# Fitting a minibinder to a GNAT family acetyltransferase

How can one small protein satisfy a surface where charged arginines and aspartates sit among greasy side chains and backbone groups available for hydrogen bonding? That is the problem posed by this site on a GNAT family acetyltransferase from Undibacterium. All structures and binding outcomes here come from computation, and none is measured.

Target: MNLKLEACTLNDAAQLAELRVLAMRPSLERIGRFDAKRARQRLLQNFSTEYTRLIKLDGMLAGFLVLRPQDKDLLLDHFYLHPDFQQRGLGSAVIELVLAEADELGKIIHVGVLRDSDANRFYLRHSFVLREVGEFDNYYLRYPQADSRRCD

Starting binder, 67 residues: MLTPEEFDPKELRRFVRFTLPEEASKYSSEELDRRLDPRNLTPEEREKYRRLIEDYKRFPGFDHAVV

Co-folded model of the target and the binder:
Amino acid sequence: MNLKLEACTLNDAAQLAELRVLAMRPSLERIGRFDAKRARQRLLQNFSTEYTRLIKLDGMLAGFLVLRPQDKDLLLDHFYLHPDFQQRGLGSAVIELVLAEADELGKIIHVGVLRDSDANRFYLRHSFVLREVGEFDNYYLRYPQADSRRCD
Amino acid sequence: MLTPEEFDPKELRRFVRFTLPEEASKYSSEELDRRLDPRNLTPEEREKYRRLIEDYKRFPGFDHAVV
């Protein structure tokens, strides 16, 4: 299987907004907060082709992520797998690519997720540490590993 | 529901960084902290952030679907 992160264009925006709706629906419905229009708007309000990457598996759009600069660090703003590509280890394969990039740059990654989401265990498994608990969200960060940068 | 300026400064700074990343990216962390000090906000800015925070509380949006 061939996993690739690819650039996106503005023509992708509507499709990615729908992918986010599909991916987020179960978790937001569980807390009574799902609204499809708002779920689309949340992505579109800050949409950036520069920082958005399509996740392609054997040429199929399997999801997307947004990794943007924030001061000296990185913000992992969005990360969604299409429901048909979940529960297959794809998220772990993708986050390892993101972590390797952050290591090469020497940058911290910040992420926020809903407090009762399965994503919490996912980020904890991938070297993220909990830094703060908000009213609705948990906020994590991940420190770059210097050893991976010393190889080159 | 905080009293002197109706914002916990830490909550406001976190909200802007995670929910308005385009706006946050315009400034260094130190400059953003100064700009978002409740004492430095204009009445219009206070009302803008109040409305955005209220909307976020109804429709939180940071979850990821990665499992």

Each round makes a substitution in the baseline, the best binder so far.

## Round 1: Phe62Tyr

Does the Phe62Tyr variant retain less affinity for the target than the baseline?

Prediction: No, it retains about the same. In a binder loop, Phe62 packs against the target's Arg42, Gly112 and Asp137. Tyrosine only grazes its neighbours, and its hydroxyl gains no hydrogen bond. The baseline stands.

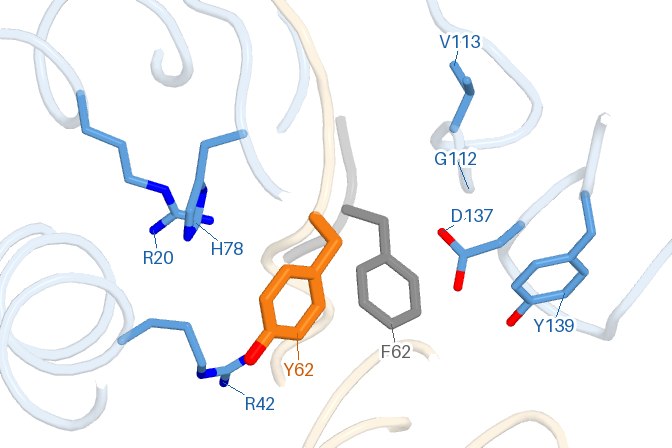
Phe62Tyr near target Arg42, Gly112 and Asp137, with the old side chain gray, the new one orange and target residues blue. In every panel, a dashed line is a polar contact in that particular model; the discussion ignores those that don't recur across predictions.

## Round 2: Asp55Ser

Does Asp55Ser reduce how well the binder holds onto the target?

Prediction: Yes, the hold is reduced. Asp55, in the binder's fourth helix, forms a salt bridge with target Arg38. Neutral serine cannot replace that charge pairing, a likely cause, although the variant cannot be placed reliably on the target. Aspartate stays.

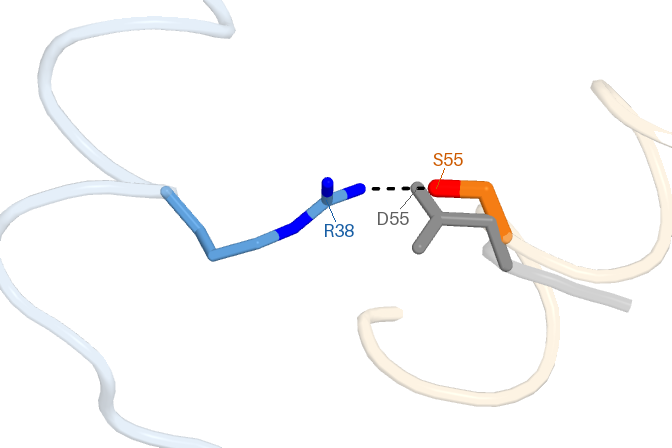
Asp55Ser beside target Arg38.

## Round 3: Phe62Leu

Would the Phe62Leu variant bind better or worse than the baseline?

Prediction: Better. Leucine gives up the ring's contacts with target Arg42 and Gly112, keeps Asp137 and reaches Tyr139, while its backbone hydrogen-bonds to that of target Val113. A smaller, branched side chain may let the loop settle closer to the target's strand. This becomes the baseline.

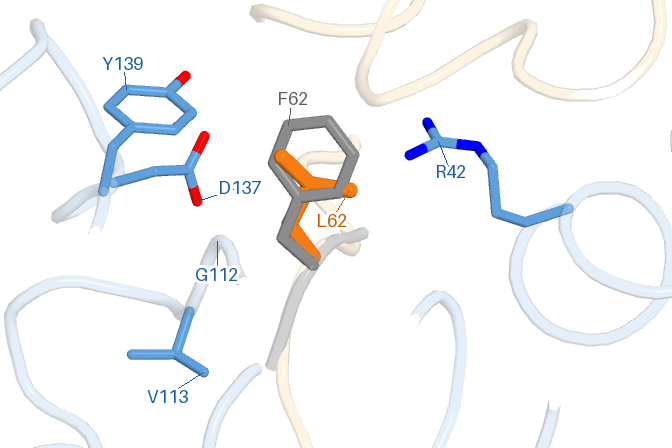
Phe62Leu among target Arg42, Val113, Asp137 and Tyr139.

## Round 4: Val67Thr

Would Val67Thr be expected to raise or lower binding?

Prediction: Neither; binding is likely unchanged. The binder's last residue makes a backbone hydrogen bond with target Gln87 and rests against Asp118. Threonine preserves both and adds a hydrogen bond to Gln87, perhaps merely trading one with water. Valine remains.

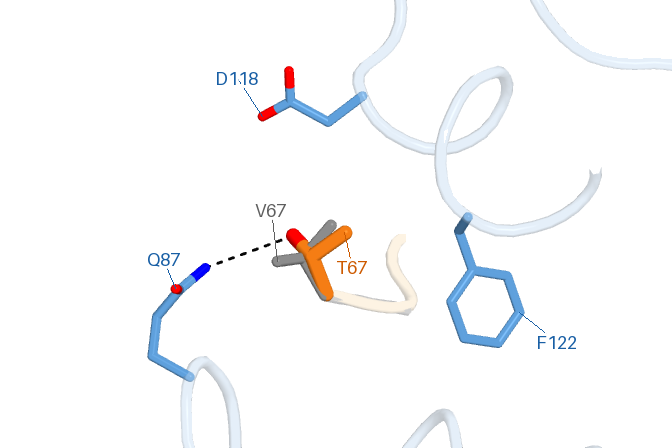
Val67Thr with target Gln87 and Asp118.

## Round 5: Tyr56Leu

What happens to binding when the binder carries Tyr56Leu?

Prediction: It probably deteriorates sharply. From the fourth helix, Tyr56 lies against target Arg42 and hydrogen-bonds to Asp137. Leucine has neither the flat ring nor the hydroxyl, and either loss could matter. No dependable model of this complex emerges, and tyrosine is kept.

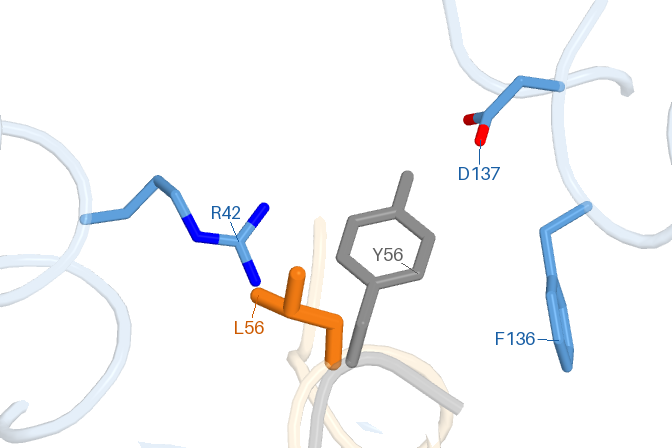
Tyr56Leu laid onto the earlier design's pose, near target Arg42 and Asp137.

## Round 6: Glu22Asp

Does the Glu22Asp variant retain less affinity than the baseline?

Prediction: No, about the same. Glu22, in the second helix, only brushes target Asn46, Phe47 and Arg68. The shorter aspartate forms a salt bridge with Arg68, but this brings no evident benefit, so the baseline stands.

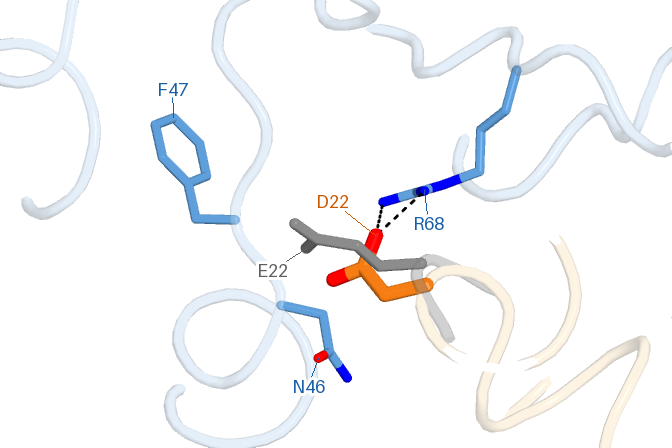
Glu22Asp near target Asn46, Phe47 and Arg68.

## Round 7: Ser29Tyr

Does Ser29Tyr loosen the binder's hold?

Prediction: No, the hold becomes firmer. Ser29, in the third helix, hydrogen-bonds to target Asp71 through both side chain and backbone. Tyrosine keeps the backbone bond, packs against target Gln70, Asp71 and Asp73, and hydrogen-bonds to Asp73 and His110. A long ring with a polar tip seems well suited to covering this polar patch. Tyr29 joins Leu62 in the baseline.

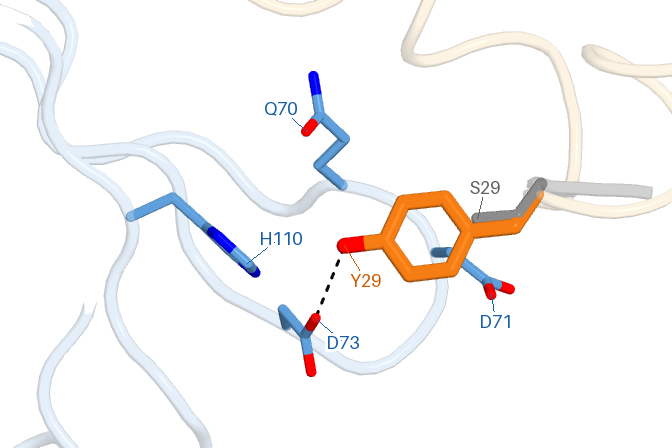
Ser29Tyr with target Gln70, Asp71, Asp73 and His110.

## Round 8: Phe18Tyr

Would the Phe18Tyr variant bind better or worse than the baseline?

Prediction: Neither; about the same. Phe18, in the first helix, sits against target Leu75, His110, Val111, Gly112 and Tyr139. Tyrosine keeps all these contacts, suggesting that the hydroxyl is tolerated but adds little. Phenylalanine stays.

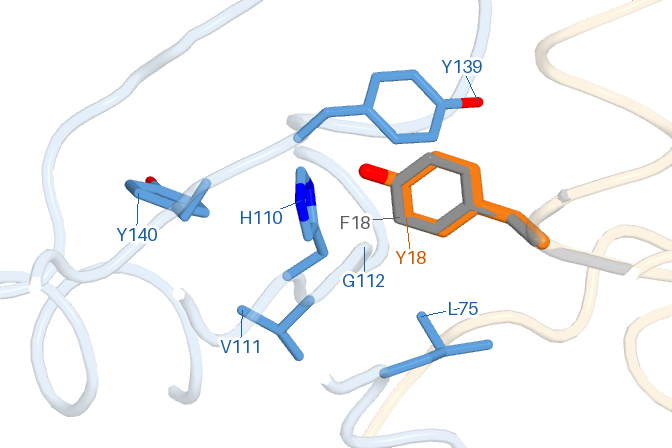
Phe18Tyr against target Leu75, His110, Val111, Gly112 and Tyr139.

## Round 9: Phe18Gln

Would Phe18Gln be expected to raise or lower binding?

Prediction: Lower it greatly, most likely. Glutamine still touches target Tyr139 and hydrogen-bonds to the Gly112 backbone, but loses the packing on Leu75, His110 and Val111. Since both rings perform alike here, broad nonpolar contact appears to be worth more than the new bond. The substitution is dropped.

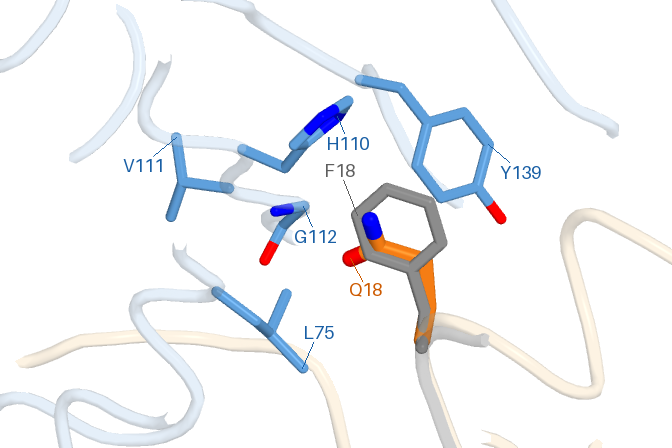
Phe18Gln among target Leu75, His110, Gly112 and Tyr139.

## Round 10: Val66Thr

What happens to binding with Val66Thr?

Prediction: It probably stays level. Val66, in the binder's tail, packs on target Phe79, Ala119 and Phe122. The more polar threonine keeps only Phe79, while binder Val67 picks up Phe122, possibly compensating. The baseline is unchanged.

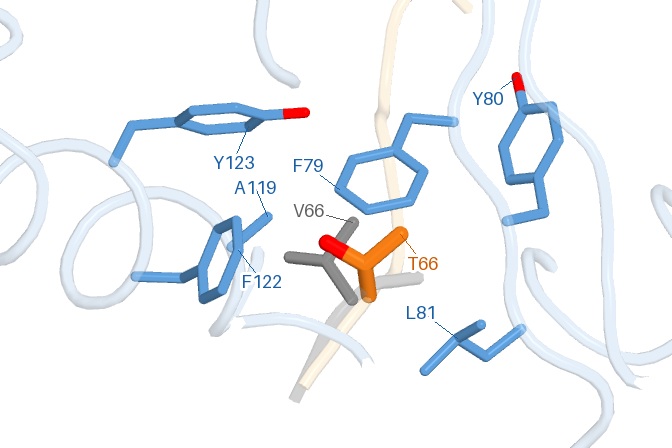
Val66Thr near target Phe79, Ala119 and Phe122.

## Round 11: Leu62Tyr

Does the Leu62Tyr variant retain less affinity than the baseline?

Prediction: Yes, it retains less. Both residues make a backbone hydrogen bond with target Leu114, but tyrosine packs on Gly112 in place of Asp137 and Tyr139. Together with rounds 1 and 3, this suggests that leucine fits here better than either ring. Leucine stays.

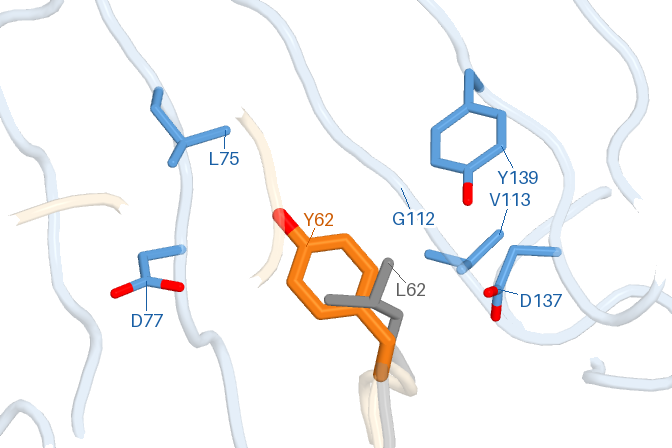
Leu62Tyr with target Gly112, Asp137 and Tyr139.

## Round 12: Val66Ala

Does Val66Ala weaken the binder's hold?

Prediction: No, the hold is essentially unaffected. Alanine gives up valine's packing and makes only glancing contact with target Phe79 and Leu81. As threonine is also tolerated, this side chain probably contributes little despite its hydrophobic surroundings. Valine is retained.

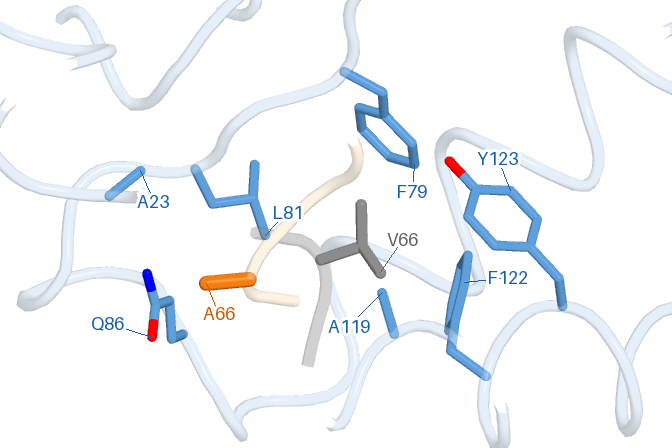
Val66Ala near target Phe79, Leu81, Ala119 and Phe122.

## Round 13: Asp63Gly

Would the Asp63Gly variant bind better or worse than the baseline?

Prediction: Better. In the binder's short strand, Asp63 packs on target Met24 and Leu114 and hydrogen-bonds to Ser27, Ser117 and Tyr80. Glycine hardly touches the target, but its neighbours adjust. Binder Leu62 trades its backbone bond with target Leu114 for one with Asp137, and binder His64 switches its hydrogen bond from the backbone of target Asp77 to that of Leu76.

Contacts alone do not explain the gain. Glycine may spare the cost of partly burying a charge, or give the backbone useful freedom. Gly63 enters the baseline.

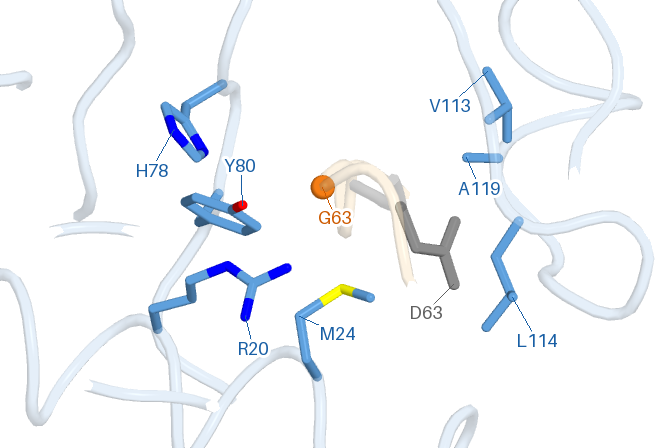
Asp63Gly among target Met24, Tyr80 and Leu114.

## Round 14: Val67Thr

With Tyr29 and Gly63 now present, would Val67Thr raise or lower binding?

Prediction: Neither, most likely. Threonine again keeps valine's contacts with target Gln87 and Asp118 and adds a hydrogen bond to Gln87. The chain end seems indifferent to this swap, and valine remains.

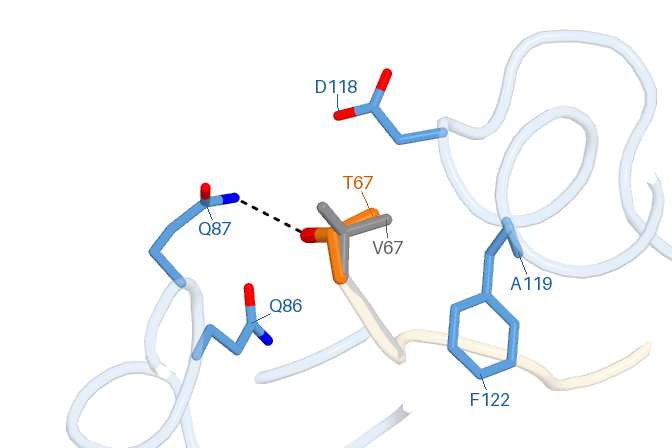
Val67Thr beside target Gln87 and Asp118.

## Round 15: Gly61Met

What happens to binding when the binder carries Gly61Met?

Prediction: It probably deteriorates. Methionine preserves this loop residue's backbone hydrogen bond to target Arg20 and adds packing on Arg42. However, binder Tyr56 loses its own contact with Arg42, and binder Leu62 its backbone bond to target Asp137. The added bulk may displace useful interactions. Glycine stays.

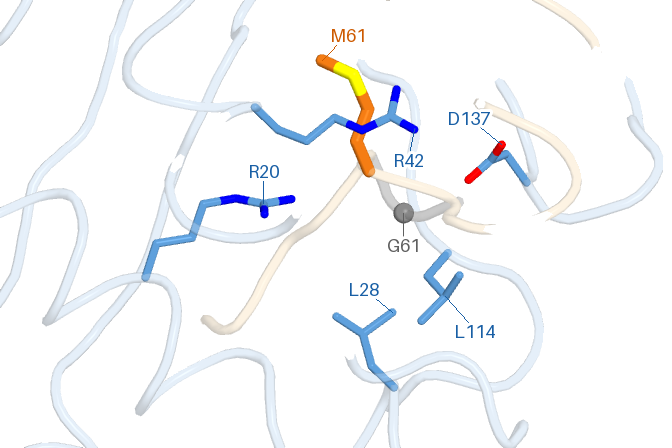
Gly61Met with target Arg20, Arg42 and Asp137.

## Round 16: Leu20Ser

Does the Leu20Ser variant retain less affinity than the baseline?

Prediction: Yes, far less, and its placement on the target is uncertain. Leu20, in the loop after the first helix, merely skims target Asn46, so interface contacts do not account for the drop. Leucine may instead support the binder's own fold. It is kept.

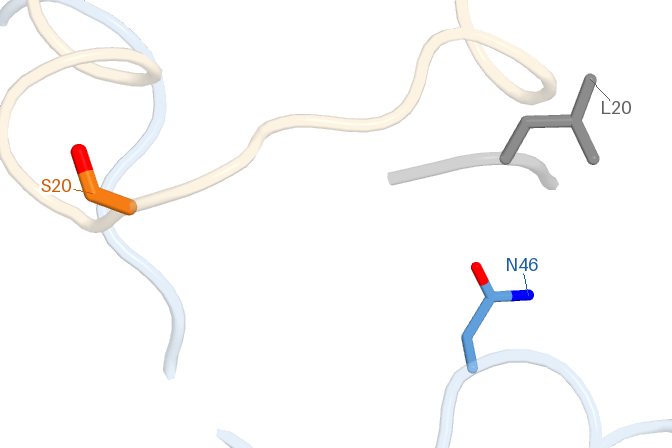
Leu20Ser laid onto the earlier design's pose, near target Asn46.

## What this target wants

The best design is Ser29Tyr/Phe62Leu/Asp63Gly. It has a confidently modelled interface and is predicted to bind far better than the starting binder.

Final binder: MLTPEEFDPKELRRFVRFTLPEEASKYSYEELDRRLDPRNLTPEEREKYRRLIEDYKRFPGLGHAVV

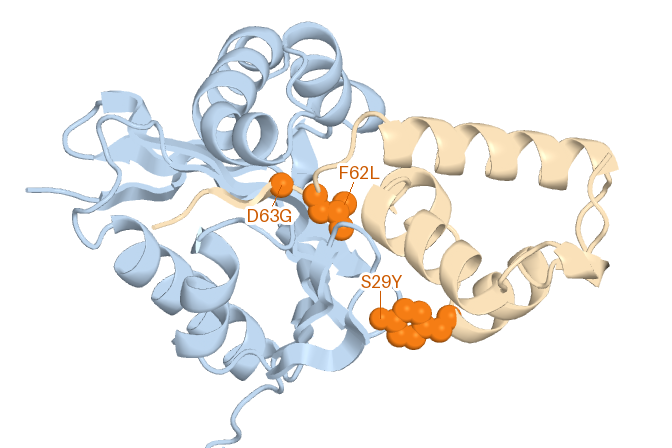
The final complex, with the target pale blue, the binder pale orange and the side chains that differ from the start as orange spheres.

The predictions favor an aromatic ring at binder position 18, against target Leu75 and Tyr139, and tyrosine at 29, reaching target Asp73 and His110. They favor keeping binder Asp55 paired with target Arg38, and binder Tyr56 against target Arg42 and Asp137. Further along the binder, they prefer leucine at 62 flanked by glycines, which suggests a need for little bulk and some flexibility.

Binder Arg14 forms a salt bridge with target Glu132, and binder His64 and Ala65 hydrogen-bond to target strands, but their importance is untested. Binder positions 22, 66 and 67 tolerate the modest changes tried.

The predictions disfavor glutamine at 18, serine at 20 or 55, leucine at 56, methionine at 61, rings at 62 and aspartate at 63. An added hydrogen bond or salt bridge does not by itself ensure better predicted binding.